Target, a polyketide cyclase from Cellulomonas: MPTPPEYHLVTRWSLPAGPDRVWQVLADPELSWPRWWPGLTSPWSAEDCALFVLRPVRYGYALRFGLVVTEREPPRRARLAVSGDLVGTGLVSIDPAPGGSTLELDWRVRTTRPWMRRTGPVLAPVFRRAHAHAMRSGCVGLRGYLERVGAP

Starting design, a 71-residue minibinder: QLSPKQLKERFRELVERFRELRSSGSATEDASVEFRIEVVILLKEFVWSNPNSPEFIKIKKLIREVLKERA

Co-folded model of the target and the binder:
Amino acid sequence: MPTPPEYHLVTRWSLPAGPDRVWQVLADPELSWPRWWPGLTSPWSAEDCALFVLRPVRYGYALRFGLVVTEREPPRRARLAVSGDLVGTGLVSIDPAPGGSTLELDWRVRTTRPWMRRTGPVLAPVFRRAHAHAMRSGCVGLRGYLERVGAP
Amino acid sequence: QLSPKQLKERFRELVERFRELRSSGSATEDASVEFRIEVVILLKEFVWSNPNSPEFIKIKKLIREVLKERA
Repeated sequence: MPTPPEYHLVTRWSLPAGPDRVWQVLADPELSWPRWWPGLTSPWSAEDCALFVLRPVRYGYALRFGLVVTEREPPRRARLAVSGDLVGTGLVSIDPAPGGSTLELDWRVRTTRPWMRRTGPVLAPVFRRAHAHAMRSGCVGLRGYLERVGAP
Repeated sequence: QLSPKQLKERFRELVERFRELRSSGSATEDASVEFRIEVVILLKEFVWSNPNSPEFIKIKKLIREVLKERA
């Protein structure tokens, strides 16, 4: 059976805090992500699940999706299910590194919005670039947040 | 797409099914994950169609309470 096209998007963030602290910030049910991630908001969150709206800066669209933690190995690994405008999986790993840690985000998703599916063959490079920009903004934001709220 | 009444009924059925699994001793980690996935899917449909309704505020709070103490 043929499958829809899938985007495989891998990003790594160098962070100034160890895995325990990074995990504590990212997995907090009080969800801090909108406070440090430009273009990201959340209309609802709870333990191990949340809804999000992502508006990539300088790109005129919004993605509405939910994340659910399907497996976790604190403070190092988590698997996420993605549903909504994006469908698929995310893998999060946090490994110690000099000066703190490295966070890896590995997304395997497809879009479900009709206009994105119709324009995908032409606009895929734009969507990949918007994703990369959003991830870079998230990295800068989290680095600053960790410094403000006290790292090791 | 779903009205607040339909959404409330869908949430009631979902919570009831999850309670039955817990009472029978069948509430595995996988069952808890599936419950969260169904919750997110249903909330997503409601949030985007009726974001400011008083019923939505109640539903958001209820689901947080159902999820909060099952560690």

The site spans target strand residues, including C49, L51, R64, G66, V68 and T70, and the loops at P43–D48 and G84–D85. The binder faces it with helices 2 and 3. All structures and binding outcomes here are computed, not measured. Each mutant carries a change to the binder and is compared with the incumbent, the best design so far.

## Mutant 1: I37V

Predicted affinity after I37V is essentially unchanged. On helix 2, valine rests against target V68 just as isoleucine does, so the extra methyl group seems dispensable. The starting design remains the incumbent.

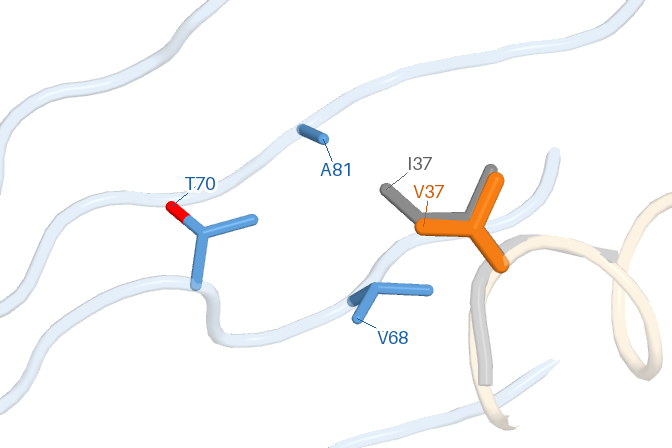
I37V beside target V68, T70 and A81, with the old side chain gray, the new one orange and target residues blue. The close-ups each come from a single predicted structure, whose polar contacts are dashed; a bond that most other predictions lack is treated as absent in the text.

## Mutant 2: K44Y

For K44Y, the computed binding call is an improvement. The helix 2 lysine lies against target G84. Tyrosine keeps that contact, extends to target R64 and D85, and hydrogen-bonds to D85, while binder L43 picks up target L51. A broad ring with a polar tip plausibly suits this partly charged patch. K44Y is carried forward in the new incumbent.

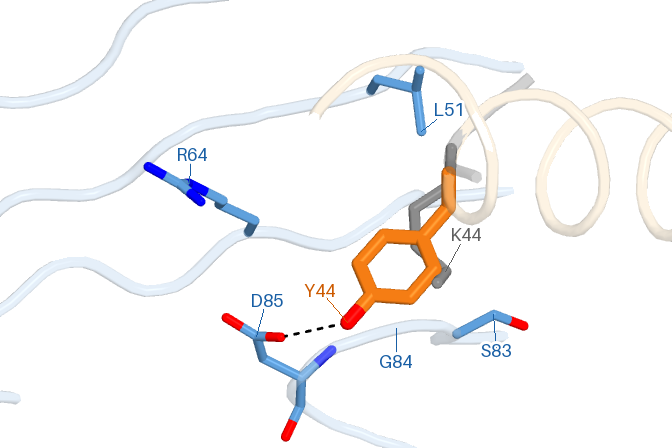
K44Y with target L51, R64, S83, G84 and D85.

## Mutant 3: V40H

For the V40H variant, predicted affinity falls sharply. The helix 2 valine sits over target G66 and V68, whereas the histidine mutant has no reliable placement on the target. A larger, polar ring probably fits poorly against this close, nonpolar surface.

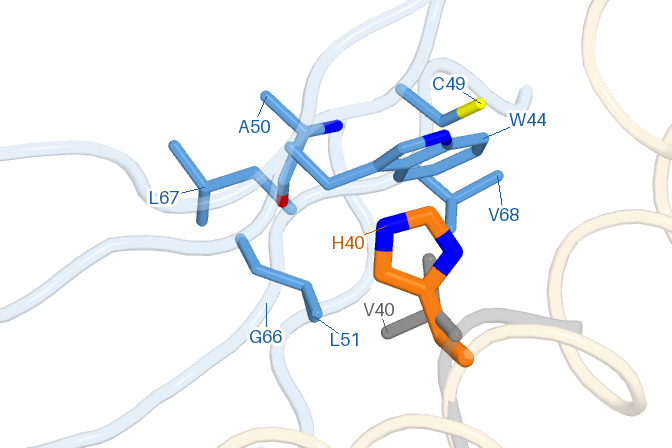
V40H with target C49, L51, G66 and V68.

## Mutant 4: R36H

The call for R36H is that modelled binding is far down. Arginine, on helix 2, lies along target D48, C49 and V68 and hydrogen-bonds to the backbone of target E47. Histidine keeps the packing but loses the bond, presumably for lack of reach. Binder V39 also leaves target W44. New contacts from binder V40 to target C49 and binder L67 to target W44 do not compensate.

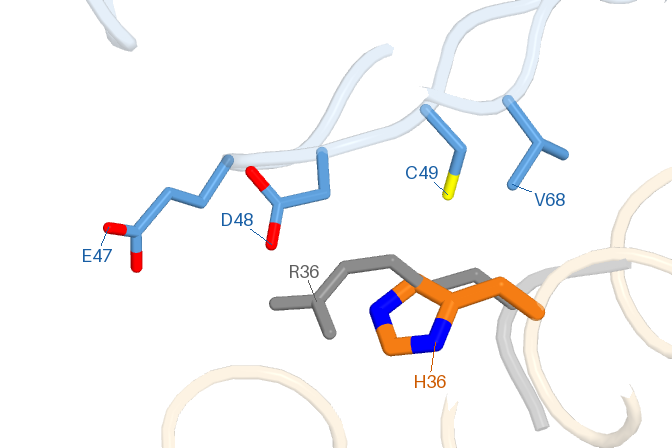
R36H with target E47, D48, C49 and V68.

## Mutant 5: I37P

With I37P, the binder is expected to bind much less readily. Isoleucine meets target V68, but the proline mutant's position is uncertain. Since valine is tolerated here, the likely problem is the backbone: proline lacks the amide hydrogen that helix 2 needs.

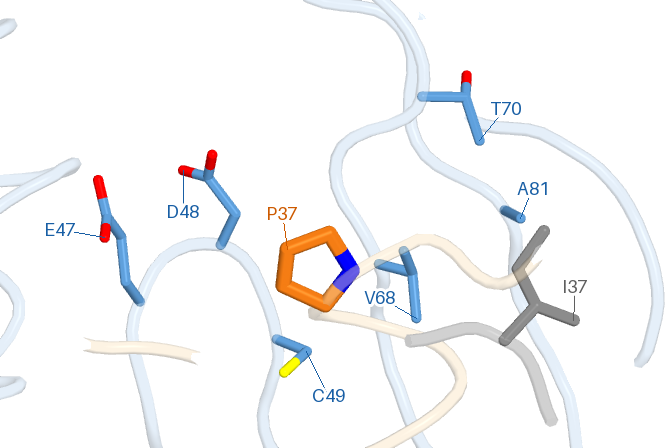
I37P, laid onto the earlier design's pose, with target V68, T70 and A81.

## Mutant 6: I63V

Predicted affinity after I63V is about the same. Both side chains reach target W44 from helix 3, and the smaller one apparently covers enough of the ring. The incumbent keeps I63.

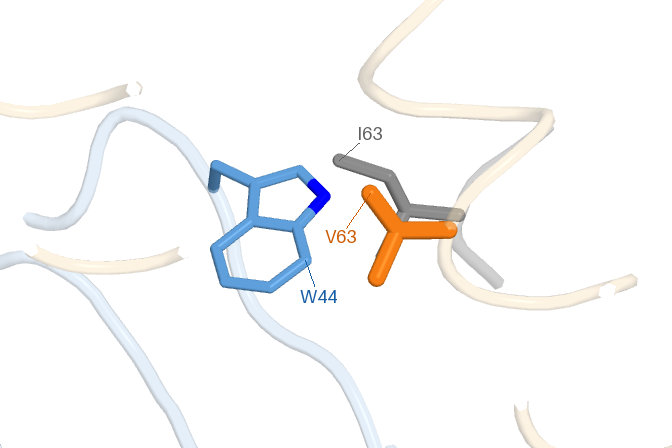
I63V with target W44.

## Mutant 7: V40P

The computed call for V40P is greatly weakened binding. Valine's seat on target G66 and V68 gives way to an unresolved binding arrangement. Proline probably distorts helix 2 in the middle of its contact face.

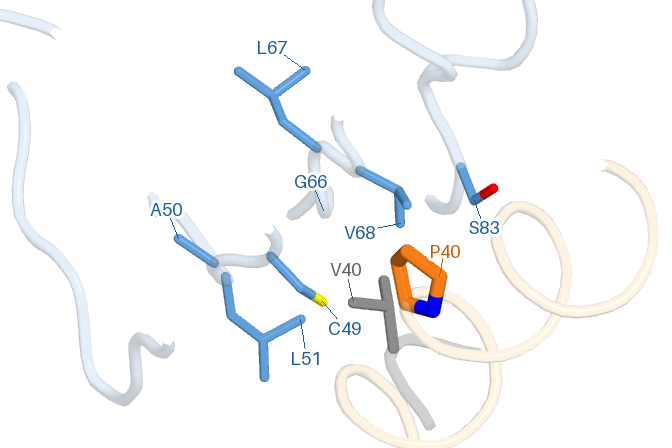
V40P with target C49, G66, L67 and V68.

## Mutant 8: L43I

For the L43I variant, modelled affinity falls. Isoleucine touches the same target residues from helix 2 as leucine, W44 and L51, and binder I37 gains target A81. These contacts do not explain the drop, though branching nearer the backbone may worsen the fit or strain the helix.

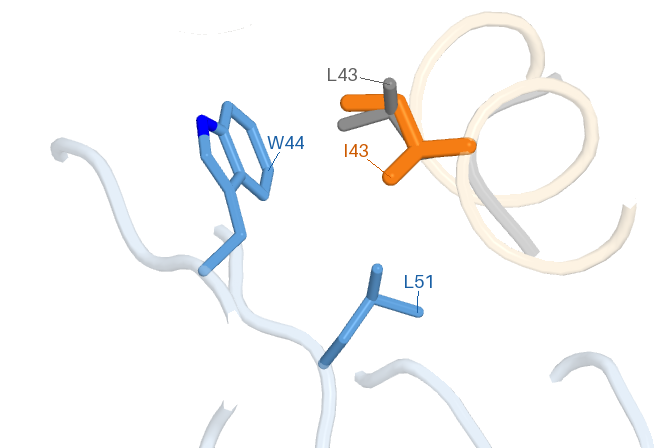
L43I with target W44 and L51.

## Mutant 9: V40A

For V40A, predicted binding is down by a wide margin, and again the binder has no dependable placement. Alanine favors helices but is probably too small to fill valine's space over target G66 and V68. Taken with histidine and proline, this suggests that the position needs a closely matched nonpolar shape.

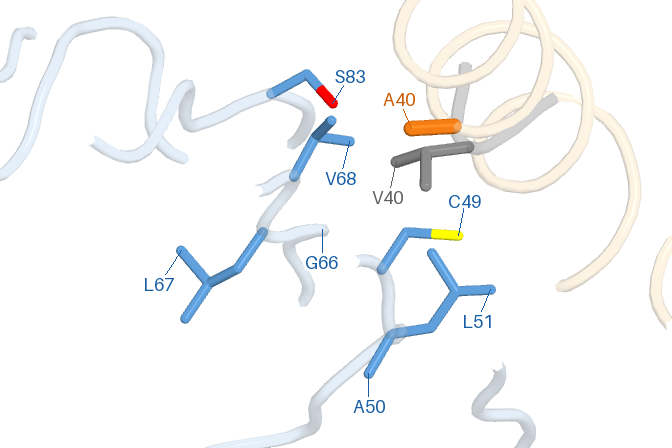
V40A with target C49, G66, L67 and V68.

## Mutant 10: R36V

With R36V, the binder is expected to engage the target far less readily. No trustworthy arrangement emerges to replace arginine's contacts with target E47, D48, C49 and V68. Valine is short and has no side-chain hydrogen-bond donor. Both replacements thus point to the value of arginine's length and polar tip.

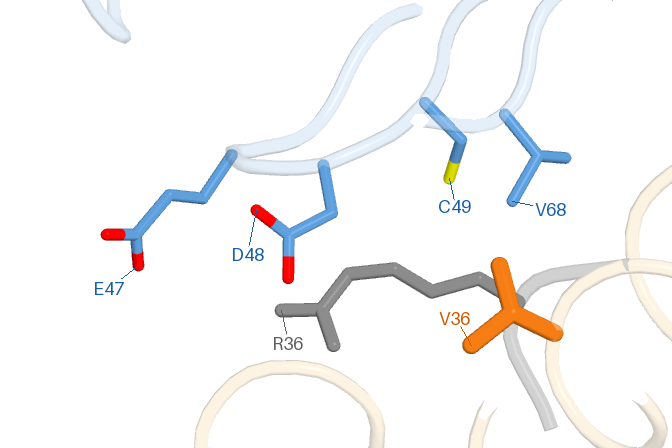
R36V with target E47, D48, C49 and V68.

## Mutant 11: I37Y

Predicted affinity after I37Y is reduced. Tyrosine meets target A81 but gives up the contact with target V68 that isoleucine and valine both make. The ring may be too bulky to settle in the same spot.

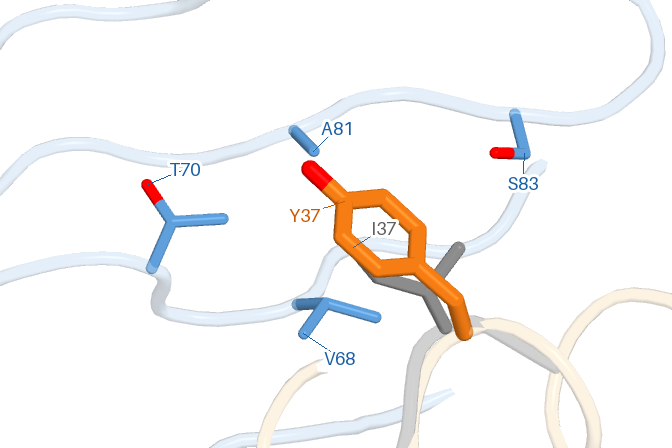
I37Y with target V68, T70, A81 and S83.

## Mutant 12: V39M

The computed call for V39M is weaker binding. Valine leans on target W44 from helix 2, while methionine holds no lasting contact with the target. Binder I37 gains target A81 and binder L67 gains target W44, yet the design still slips. A compact side chain may stay against the tryptophan better than a long, flexible one.

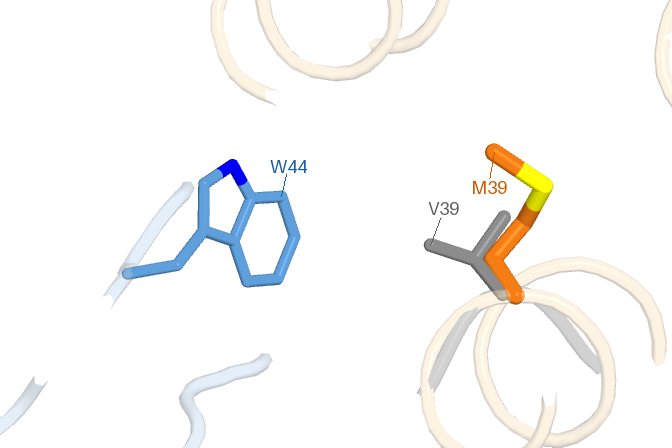
V39M with target W44.

## Mutant 13: E29D

For the E29D variant, predicted affinity stays roughly level. This helix 2 glutamate forms a salt bridge with target R72 in the starting design, but has no persistent target contact in the incumbent. Aspartate has none either, so shortening it probably costs little. E29 stays.

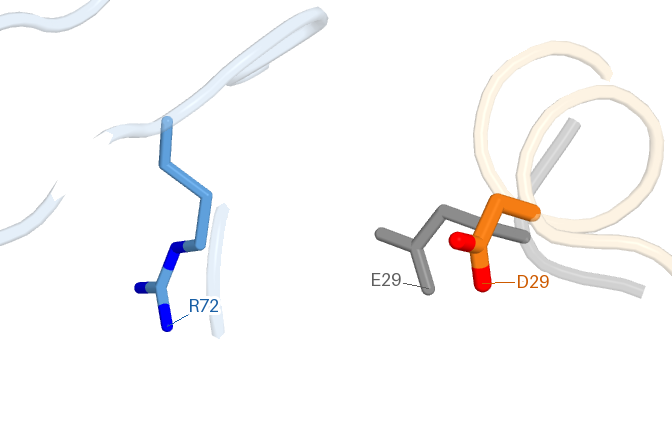
E29D with target R72.

## Mutant 14: L67K

The call for L67K is a steep drop in modelled binding. On helix 3, leucine only grazes target A46, E47 and C49, and lysine grazes A46 and E47. Farther along the helix, binder K60 and R64 lose their hydrogen bonds to the backbone of target W44 and S45, although binder I37 gains target A81. The new charge may unsettle how helix 3 sits against the loop, so a lightly contacting residue can still matter.

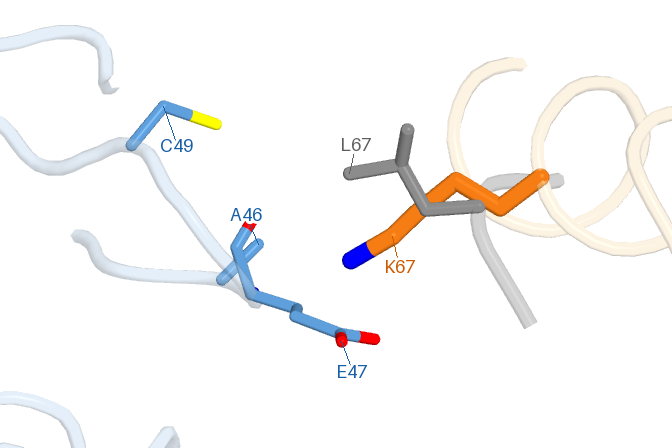
L67K with target A46, E47 and C49.

## Mutant 15: I41V

With I41V, the binder is expected to bind much as before. Either side chain just brushes target S83 from helix 2, which fits the lack of effect. The incumbent is retained.

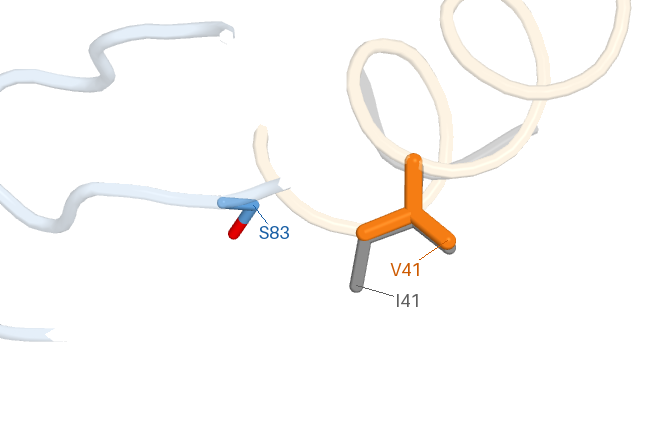
I41V with target S83.

## Mutant 16: W48V

Predicted affinity after W48V is improved. The helix 2 tryptophan contacts target P43, V53 and R64, and valine keeps only R64. Elsewhere, binder I37 gains target A81, binder V47 gains target R64, and binder L67 gains target W44. Removing the bulky ring may let the helices settle better, though the A81 and W44 gains also appear in poorer mutants and cannot alone explain the result. W48V joins the incumbent.

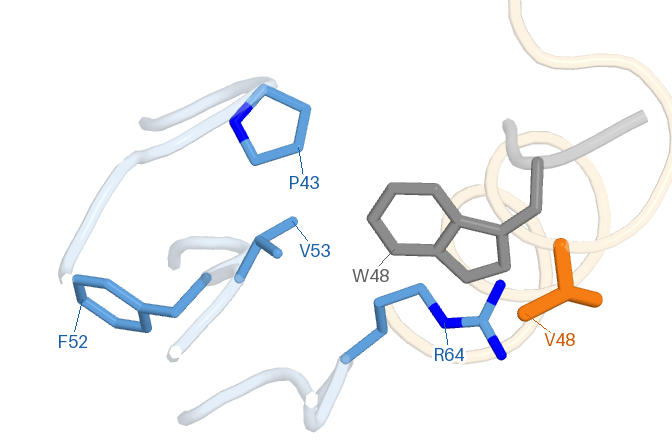
W48V with target P43, F52, V53 and R64.

## What the predictions favor

The best design is K44Y+W48V, with a confidently modelled interface and predicted binding far better than the starting design's.

Final sequence: QLSPKQLKERFRELVERFRELRSSGSATEDASVEFRIEVVILLYEFVVSNPNSPEFIKIKKLIREVLKERA

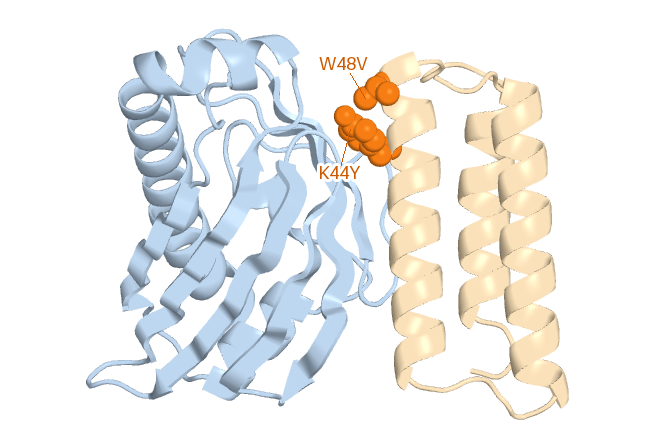
The final complex, with the target pale blue, the binder pale orange and the side chains that differ from the start as orange spheres.

On binder helix 2, the predictions favor arginine at 36 to reach the backbone of target E47, and valine at 40 to fit over target G66 and V68. Binder position 37 suits isoleucine or valine against target V68. Tyrosine at binder 44 supplies both packing and a hydrogen bond to target D85, and in its presence valine is preferred to tryptophan at 48.

Target W44 is best surrounded by binder V39, L43, L67 and isoleucine or valine at 63, with binder K60 and R64 hydrogen-bonding to the target loop's backbone. Binder positions 29 and 41 tolerate the slight shortening tried.

The changes to avoid in the binder are proline at 37 or 40, histidine or alanine at 40, shorter side chains at 36, and lysine at 67. Tyrosine at 37, methionine at 39 and isoleucine at 43 carry smaller but clear predicted costs.